# Mutations in a minibinder against an ArsR family transcriptional regulator

The target is an ArsR family transcriptional regulator from Actinomycetes.

Target sequence: MPHSDSESSDERNDSGTIRAADPTRVFAALSDDTRWRLLQRLGLSPASASGLAGEFTVSRQAIAKHLSILEDCGLVTSERVGREVRFSAAGSRLSAVGRTLEAVGSGWDRRLAAVKKAAERPR

Starting binder sequence: SEVTELLKSIIKIFKKVVRKLKEQAKEFLEEFGDDEYSEEFQKLYKILDKLENMDYGEIRKSMSEFLEFKKLL

Modelled complex:
């Protein structure tokens, strides 16, 4: 194969993560208060780990770890700008999270309906 | 910001899903309360009721656990 399929789309940018819309890992990443707030902050403007560490009054190492977790599940992207790395919130990924949650709900709807139908035995 | 509104929307969507599933479980229990599945629906109802009544700040911690609640059904 001349090219892997993972190089040809938006989903290519998520190499190193499990899946762009893996609902379990995405919501685990969002369960942490600091990561939730980091996403809100990055939605205003891109920022470096150093800048965020100062704003959040936590170590740069802790911020970098949070950003790595968010990037691994596609909620944050990074870009080198000169000598620094700047992080941005991935708005399209957040919209996809909402759609994924609705799809999970629909899957649950179908499973519950199937159980109810099985319980409605004909006489 | 737009991101902040998307994050709030995700919580709202999750609560809508929880509420809908809770009502379906309640309807099942009212109609088929002594069926072989009723104990599982009682457990599901309790989990969904707890999730529906959680604070905004608490609900985030529970969303991934709910999505892994595949074994019940």

Every structure and binding outcome described here is a computational prediction, not a measurement.

Step 1. L7Q in helix 1 and R60Q in helix 3 of the starting binder are together predicted to be deleterious. Originally, L7 rests against target W36, L39, Q40 and L94, while R60 lies against target W36 and forms a salt bridge with D33. The mutant cannot be placed reliably on the target, so lost hydrophobic surface and charge pairing are only possible explanations. The starting binder remains the template, the design that receives the next mutations.

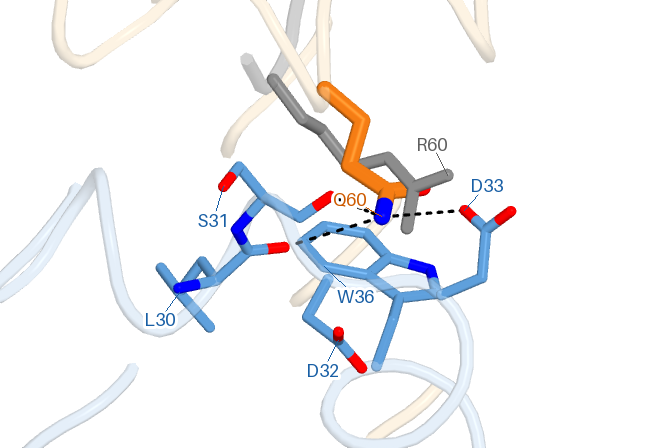
Binder R60Q near target D32, D33 and W36, with the old side chain gray, the new one orange and target residues blue. Here and below, any dashes link polar atoms that lie close in one sampled model; some don't hold up in repeat predictions, and the text doesn't count them.

Step 2. Combining I10M in helix 1 with M63V and S64A in helix 3 is predicted to be neutral. Each new side chain keeps its predecessor's target partners: F27 for all three, plus L94 and V97 for M10 and A28 for A64. This largely nonpolar patch seems to tolerate modest changes in side-chain size. The template stays as it is.

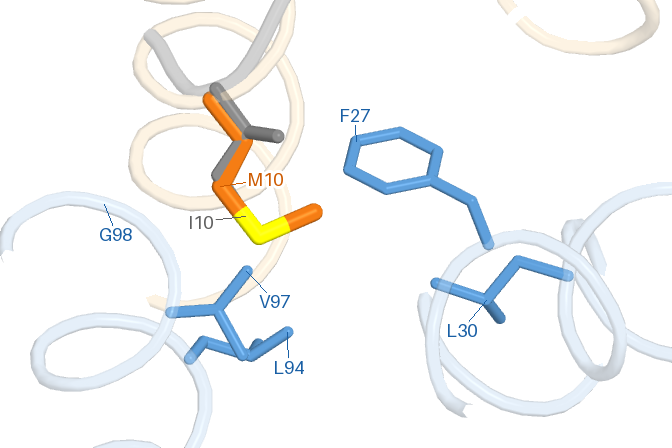
Binder I10M beside target F27, L94 and V97.

Step 3. With Q24T, F32K and K61S, predicted affinity falls. In the template, Q24 in helix 1 touches target L112, F32 in the following loop covers target K116, A119 and E120, and K61 in helix 3 meets target S31. A lysine may replace the aromatic ring poorly, but the mutant gives no dependable binding model in which to check this. None of the mutations is kept.

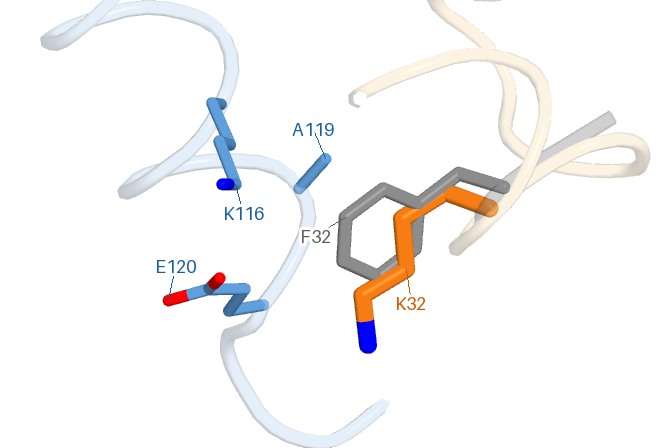
Binder F32K with target K116, A119 and E120.

Step 4. I13T, F32H and K70D are jointly predicted to be beneficial. K70 in helix 3 only grazes target W108 and R111, whereas D70 rests against W108, hydrogen-bonds to it and forms a salt bridge with R111. Replacing a like charge with an opposite one plausibly helps, although its effect is not isolated. The smaller T13 keeps target L101 and E102 but loses G98, and H32 keeps target A119 and E120 but loses K116. This variant becomes the template.

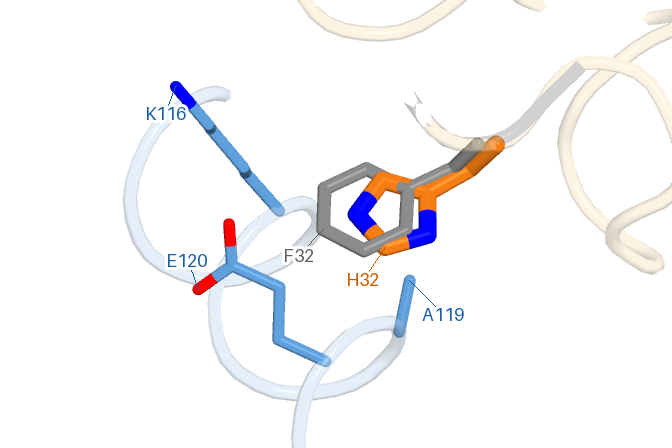
Binder F32H with target K116, A119 and E120.

Step 5. Q24I and K61S lower predicted affinity and are discarded. Template Q24 contacts target L112, and K61 only brushes target S31. No reliable complex emerges for the mutant, and these modest contacts do not explain why. Step 3 also pairs K61S with a β-branched residue at position 24, a shape that helices tend to disfavor, so either change could be responsible.

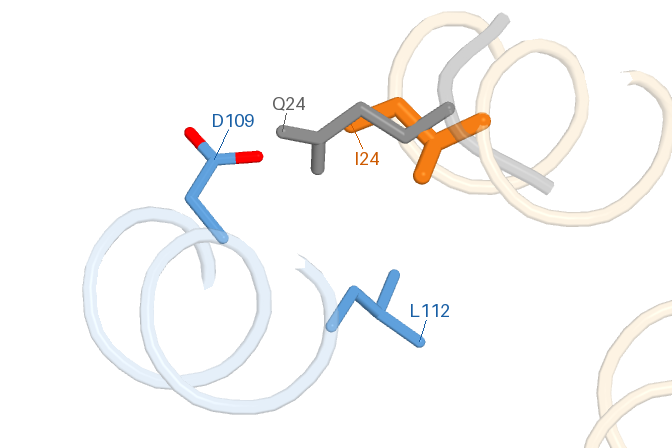
Binder Q24I near target D109 and L112.

Step 6. The helix 1 pair L7Q and E31Y is predicted to be deleterious. Q7 keeps target W36 and Q40 and hydrogen-bonds to the W36 backbone, but gives up the leucine's contacts with L39 and L94. E31Y removes a negative charge near target E120, yet the tyrosine finds no lasting partner. The contacts alone do not show which mutation is costly. The template is unchanged.

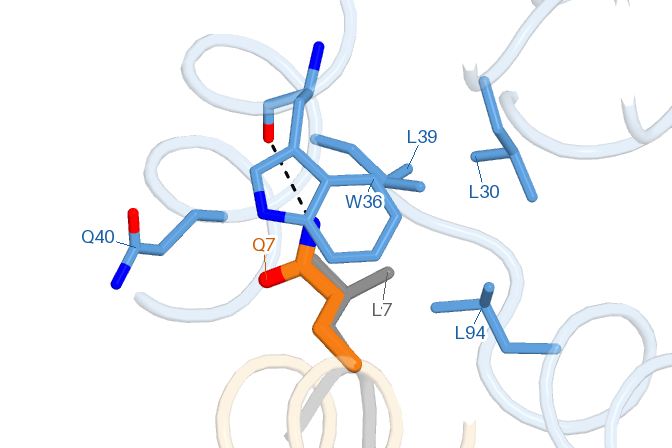
Binder L7Q among target W36, L39, Q40 and L94.

Step 7. When L7Q is paired with V17I, predicted affinity rises. Q7 again trades hydrophobic contacts for a hydrogen bond to the target W36 backbone. Farther along helix 1, the larger I17 keeps target G105 and also reaches L101, while binder T4 gains a hydrogen bond to target Q40. The contrast with step 6 suggests that the extra bulk at position 17 helps, that E31Y hurts, or both. L7Q and V17I join the template.

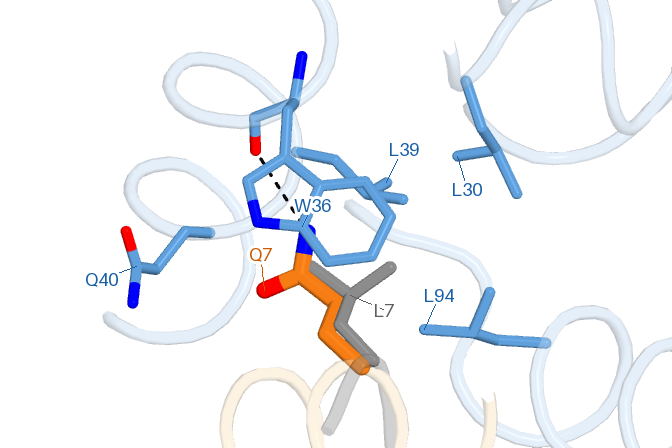
Binder L7Q with target L30, W36, L39, Q40 and L94.

Step 8. Three helix 3 mutations, R60Q, K61R and L67F, are predicted to be beneficial and are carried forward. The salt bridge to target D33 passes from position 60 to R61, whose lysine predecessor hardly reached the target. Q60 stays against target W36 and hydrogen-bonds to the backbone of L30 and D32. F67 occupies the leucine's site on target P23, F27 and V104. Unlike in step 1, a neighboring arginine takes over the charge pairing, which may make Q60 affordable.

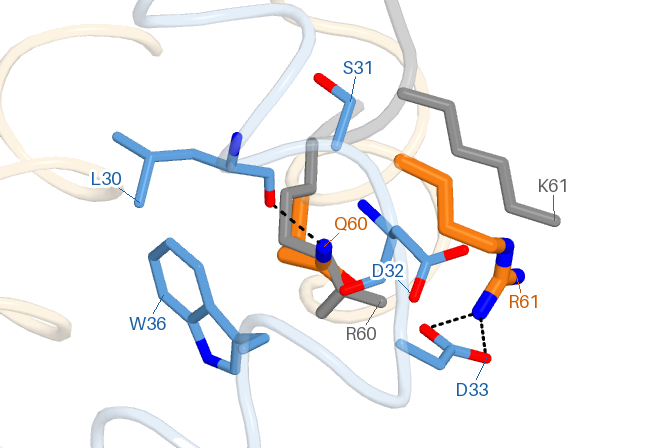
Binder R60Q and K61R beside target L30, S31, D32, D33 and W36.

Step 9. K20R and S64V raise predicted affinity. In helix 3, S64 makes a backbone hydrogen bond to target S31, whereas V64 lies against target F27 and A28, a nonpolar surface that should suit its methyl groups. In helix 1, R20 preserves the salt bridge to target D109, which also gains a contact with binder L21 and a hydrogen bond from binder Q24. Either site could contribute, and both mutations enter the template.

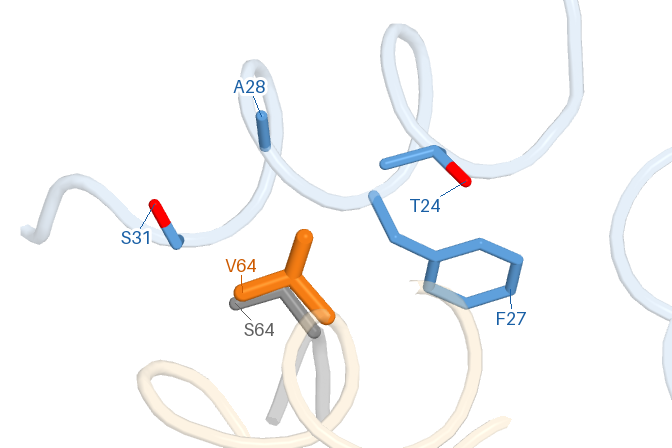
Binder S64V near target T24, F27, A28 and S31.

Step 10. Introducing T4S, T13Y and F67I is predicted to be deleterious. S4 hydrogen-bonds to target Q40, but Y13 only skims target L101 and E102, where threonine sat closely. I67 retains target P23, F27 and V104 and adds T24, yet loses the ring's contact with L101. Poorer coverage of target L101 is one possible cause. The template is retained.

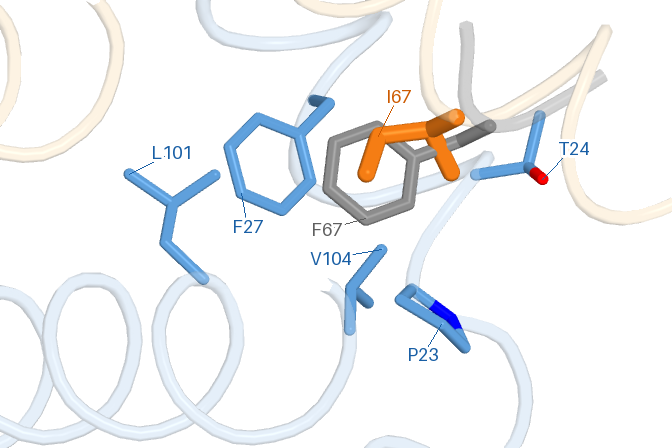
Binder F67I with target P23, T24, F27, L101 and V104.

Step 11. With V3A, L6M and F14H in helix 1, predicted affinity falls sharply. In the template, V3 contacts target L39 and G43, L6 contacts target G91, L94 and S95, and F14 contacts target L101. Shrinking the first, making the second more flexible and turning the third polar probably disrupts this hydrophobic face, although the mutant's placement is too uncertain to tell. All three are dropped.

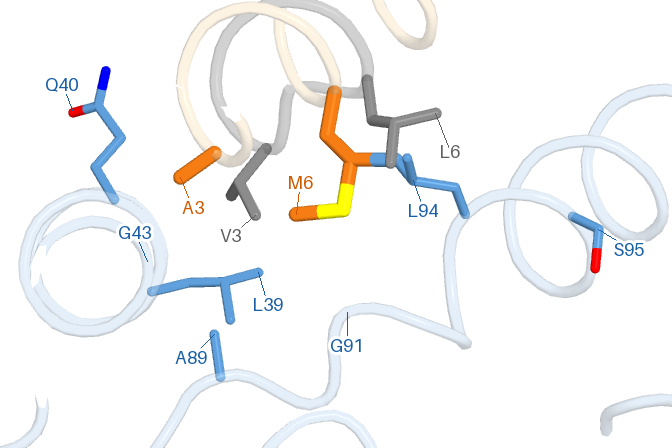
Binder V3A and L6M near target L39, G43, G91, L94 and S95.

Step 12. The reversion Q7L, together with L44I in helix 2, is predicted to be deleterious. L7 regains target L94 but loses Q40 and the hydrogen bond to the W36 backbone. L44 leans on target W108 and L112, whereas I44 retains only a glancing contact with L112. Both sites give something up, and this step cannot separate their effects. The template keeps Q7 and L44.

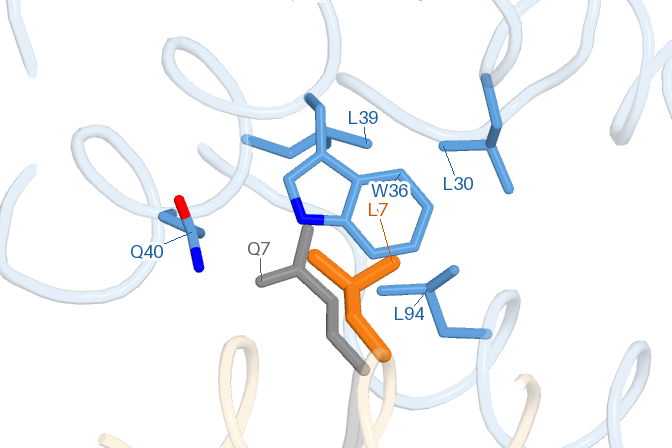
Binder Q7L among target W36, L39, Q40 and L94.

Step 13. S62N and F69L in helix 3 are predicted to be beneficial and pass into the template. Neither serine nor asparagine at position 62 engages the target consistently, and L69 touches target W108 as F69 did. Binder D70 loses its hydrogen bond to target W108, and binder K71 its salt bridge to target D22. The contacts do not account for the improvement.

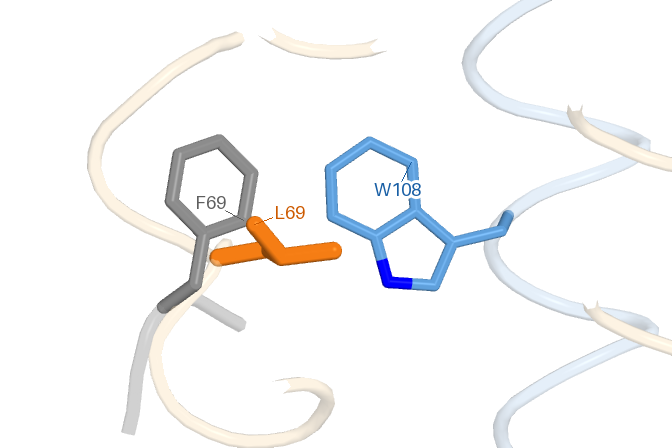
Binder F69L beside target W108.

Step 14. I11F and L69Y cause a large fall in predicted affinity. F11 in helix 1 still meets target W36, as the isoleucine did, but Y69 largely loses the leucine's contact with target W108. Binder L6 and F66 also lose target S95 and V104, respectively, although new hydrogen bonds form elsewhere. The bulkier rings may shift how the helices sit against the two tryptophans. Neither mutation is adopted.

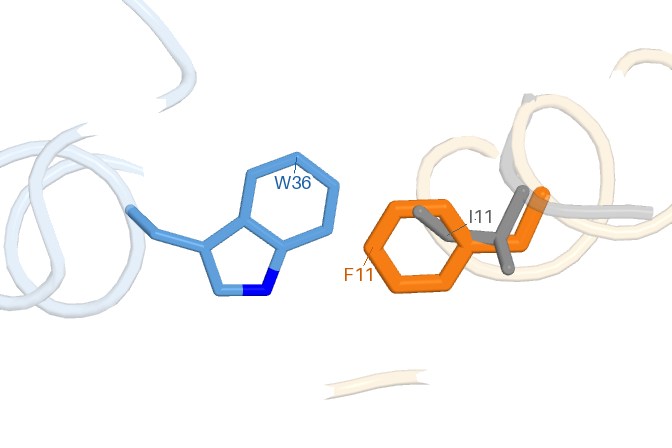
Binder I11F beside target W36.

Step 15. The set E31D, R61V and L73E is predicted to be deleterious. The shorter D31 lacks the salt bridge that E31 makes with target K116. V61 touches target S31, D32 and D33 but cannot replace the arginine's charge pairing with D33. At the binder's C terminus, E73 abandons the leucine's contact with target W108 and scarcely reaches R111. Any of these losses could matter, and the template stands.

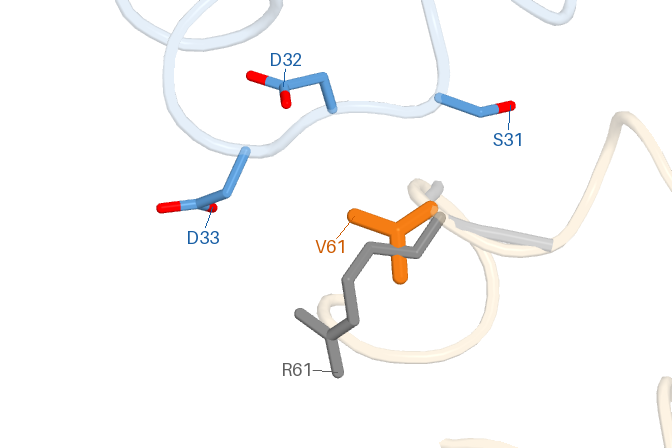
Binder R61V with target S31, D32 and D33.

Step 16. F67V and E68S in helix 3 leave predicted affinity about the same. V67 keeps the ring's target partners P23, F27 and V104, and S68 hydrogen-bonds to target T24 where E68 had no persistent contact. Either the site tolerates a smaller hydrophobic residue or the new bond offsets its cost. The mutations are not carried forward.

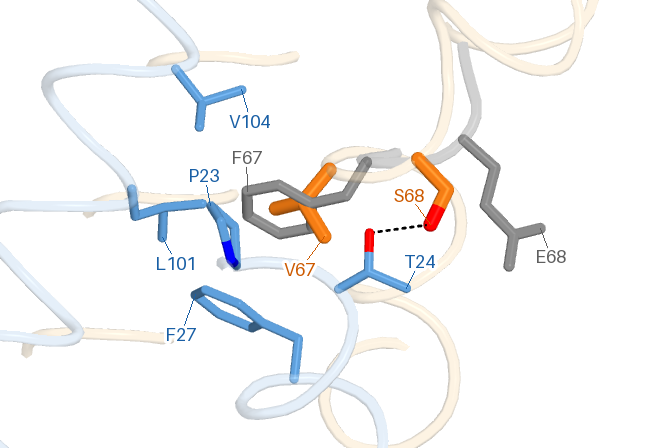
Binder F67V and E68S near target P23, T24, F27 and V104.

Step 17. With S38A and L44I in helix 2, predicted affinity rises. Position 38 has no stable target contact before or after, and I44 touches target W108 and L112 more lightly than L44, although binder L21 now reaches L112. These contacts offer no clear explanation. Because L44I also appears in the unfavorable step 12, alanine's preference for helices may contribute, but this is untested. Both mutations are kept.

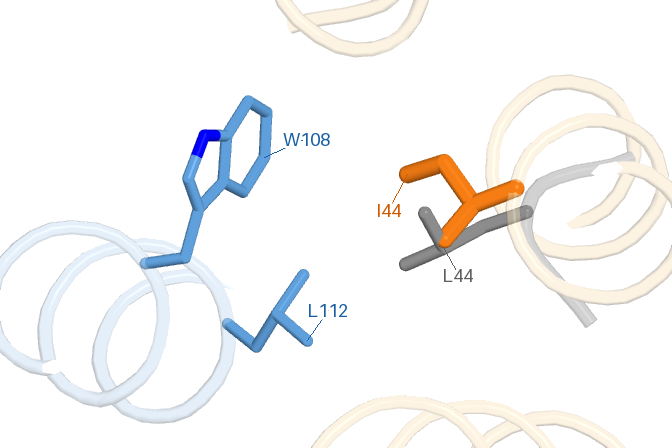
Binder L44I with target W108 and L112.

The step 17 variant is the best design overall, with a confidently modelled interface and predicted binding far better than that of the starting binder.

Final binder sequence: SEVTELQKSIIKTFKKIVRRLKEQAKEFLEEHGDDEYAEEFQKIYKILDKLENMDYGEIQRNMVEFFELDKLL

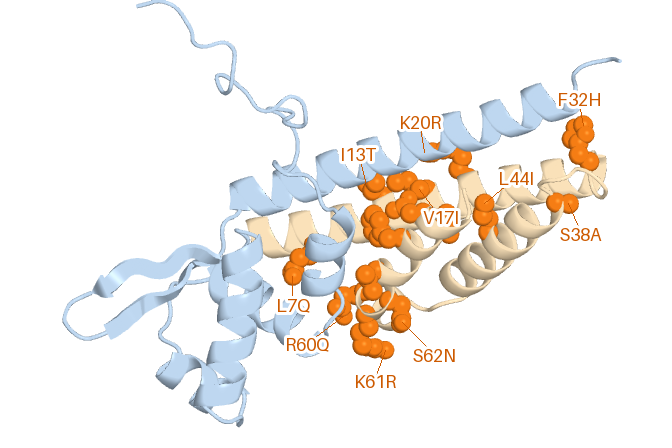
The final complex, with the target pale blue, the binder pale orange and side chains that differ from the start as orange spheres.

The predictions favor a largely hydrophobic interface carried by helices 1 and 3, although all mutations are tested in groups and individual preferences remain inferences. On helix 1, nonpolar residues at binder positions 3, 6, 10, 11, 14 and 17 cover target W36, L39, L94 and L101, alongside a compact threonine at 13. On helix 3, nonpolar residues at 63, 64 and 67 surround target F27, with some latitude in size. Binder L21, F66, L69 and L73 cover target W108, and aromatic residues at 28, 37 and 41 meet target V115.

Around this core, the favored designs place glutamines at binder positions 7 and 60 to hydrogen-bond to the target backbone, and another at 24 to reach target D109. They also match charges, with binder R20, E31, R61 and D70 facing target D109, K116, D33 and R111, respectively. The predictions most strongly disfavor V3A, L6M and F14H together, and I11F with L69Y. They also argue against combinations that put tyrosine at 13 or a β-branched residue at 24, replace glutamate at 31, or remove the positive charge at 61.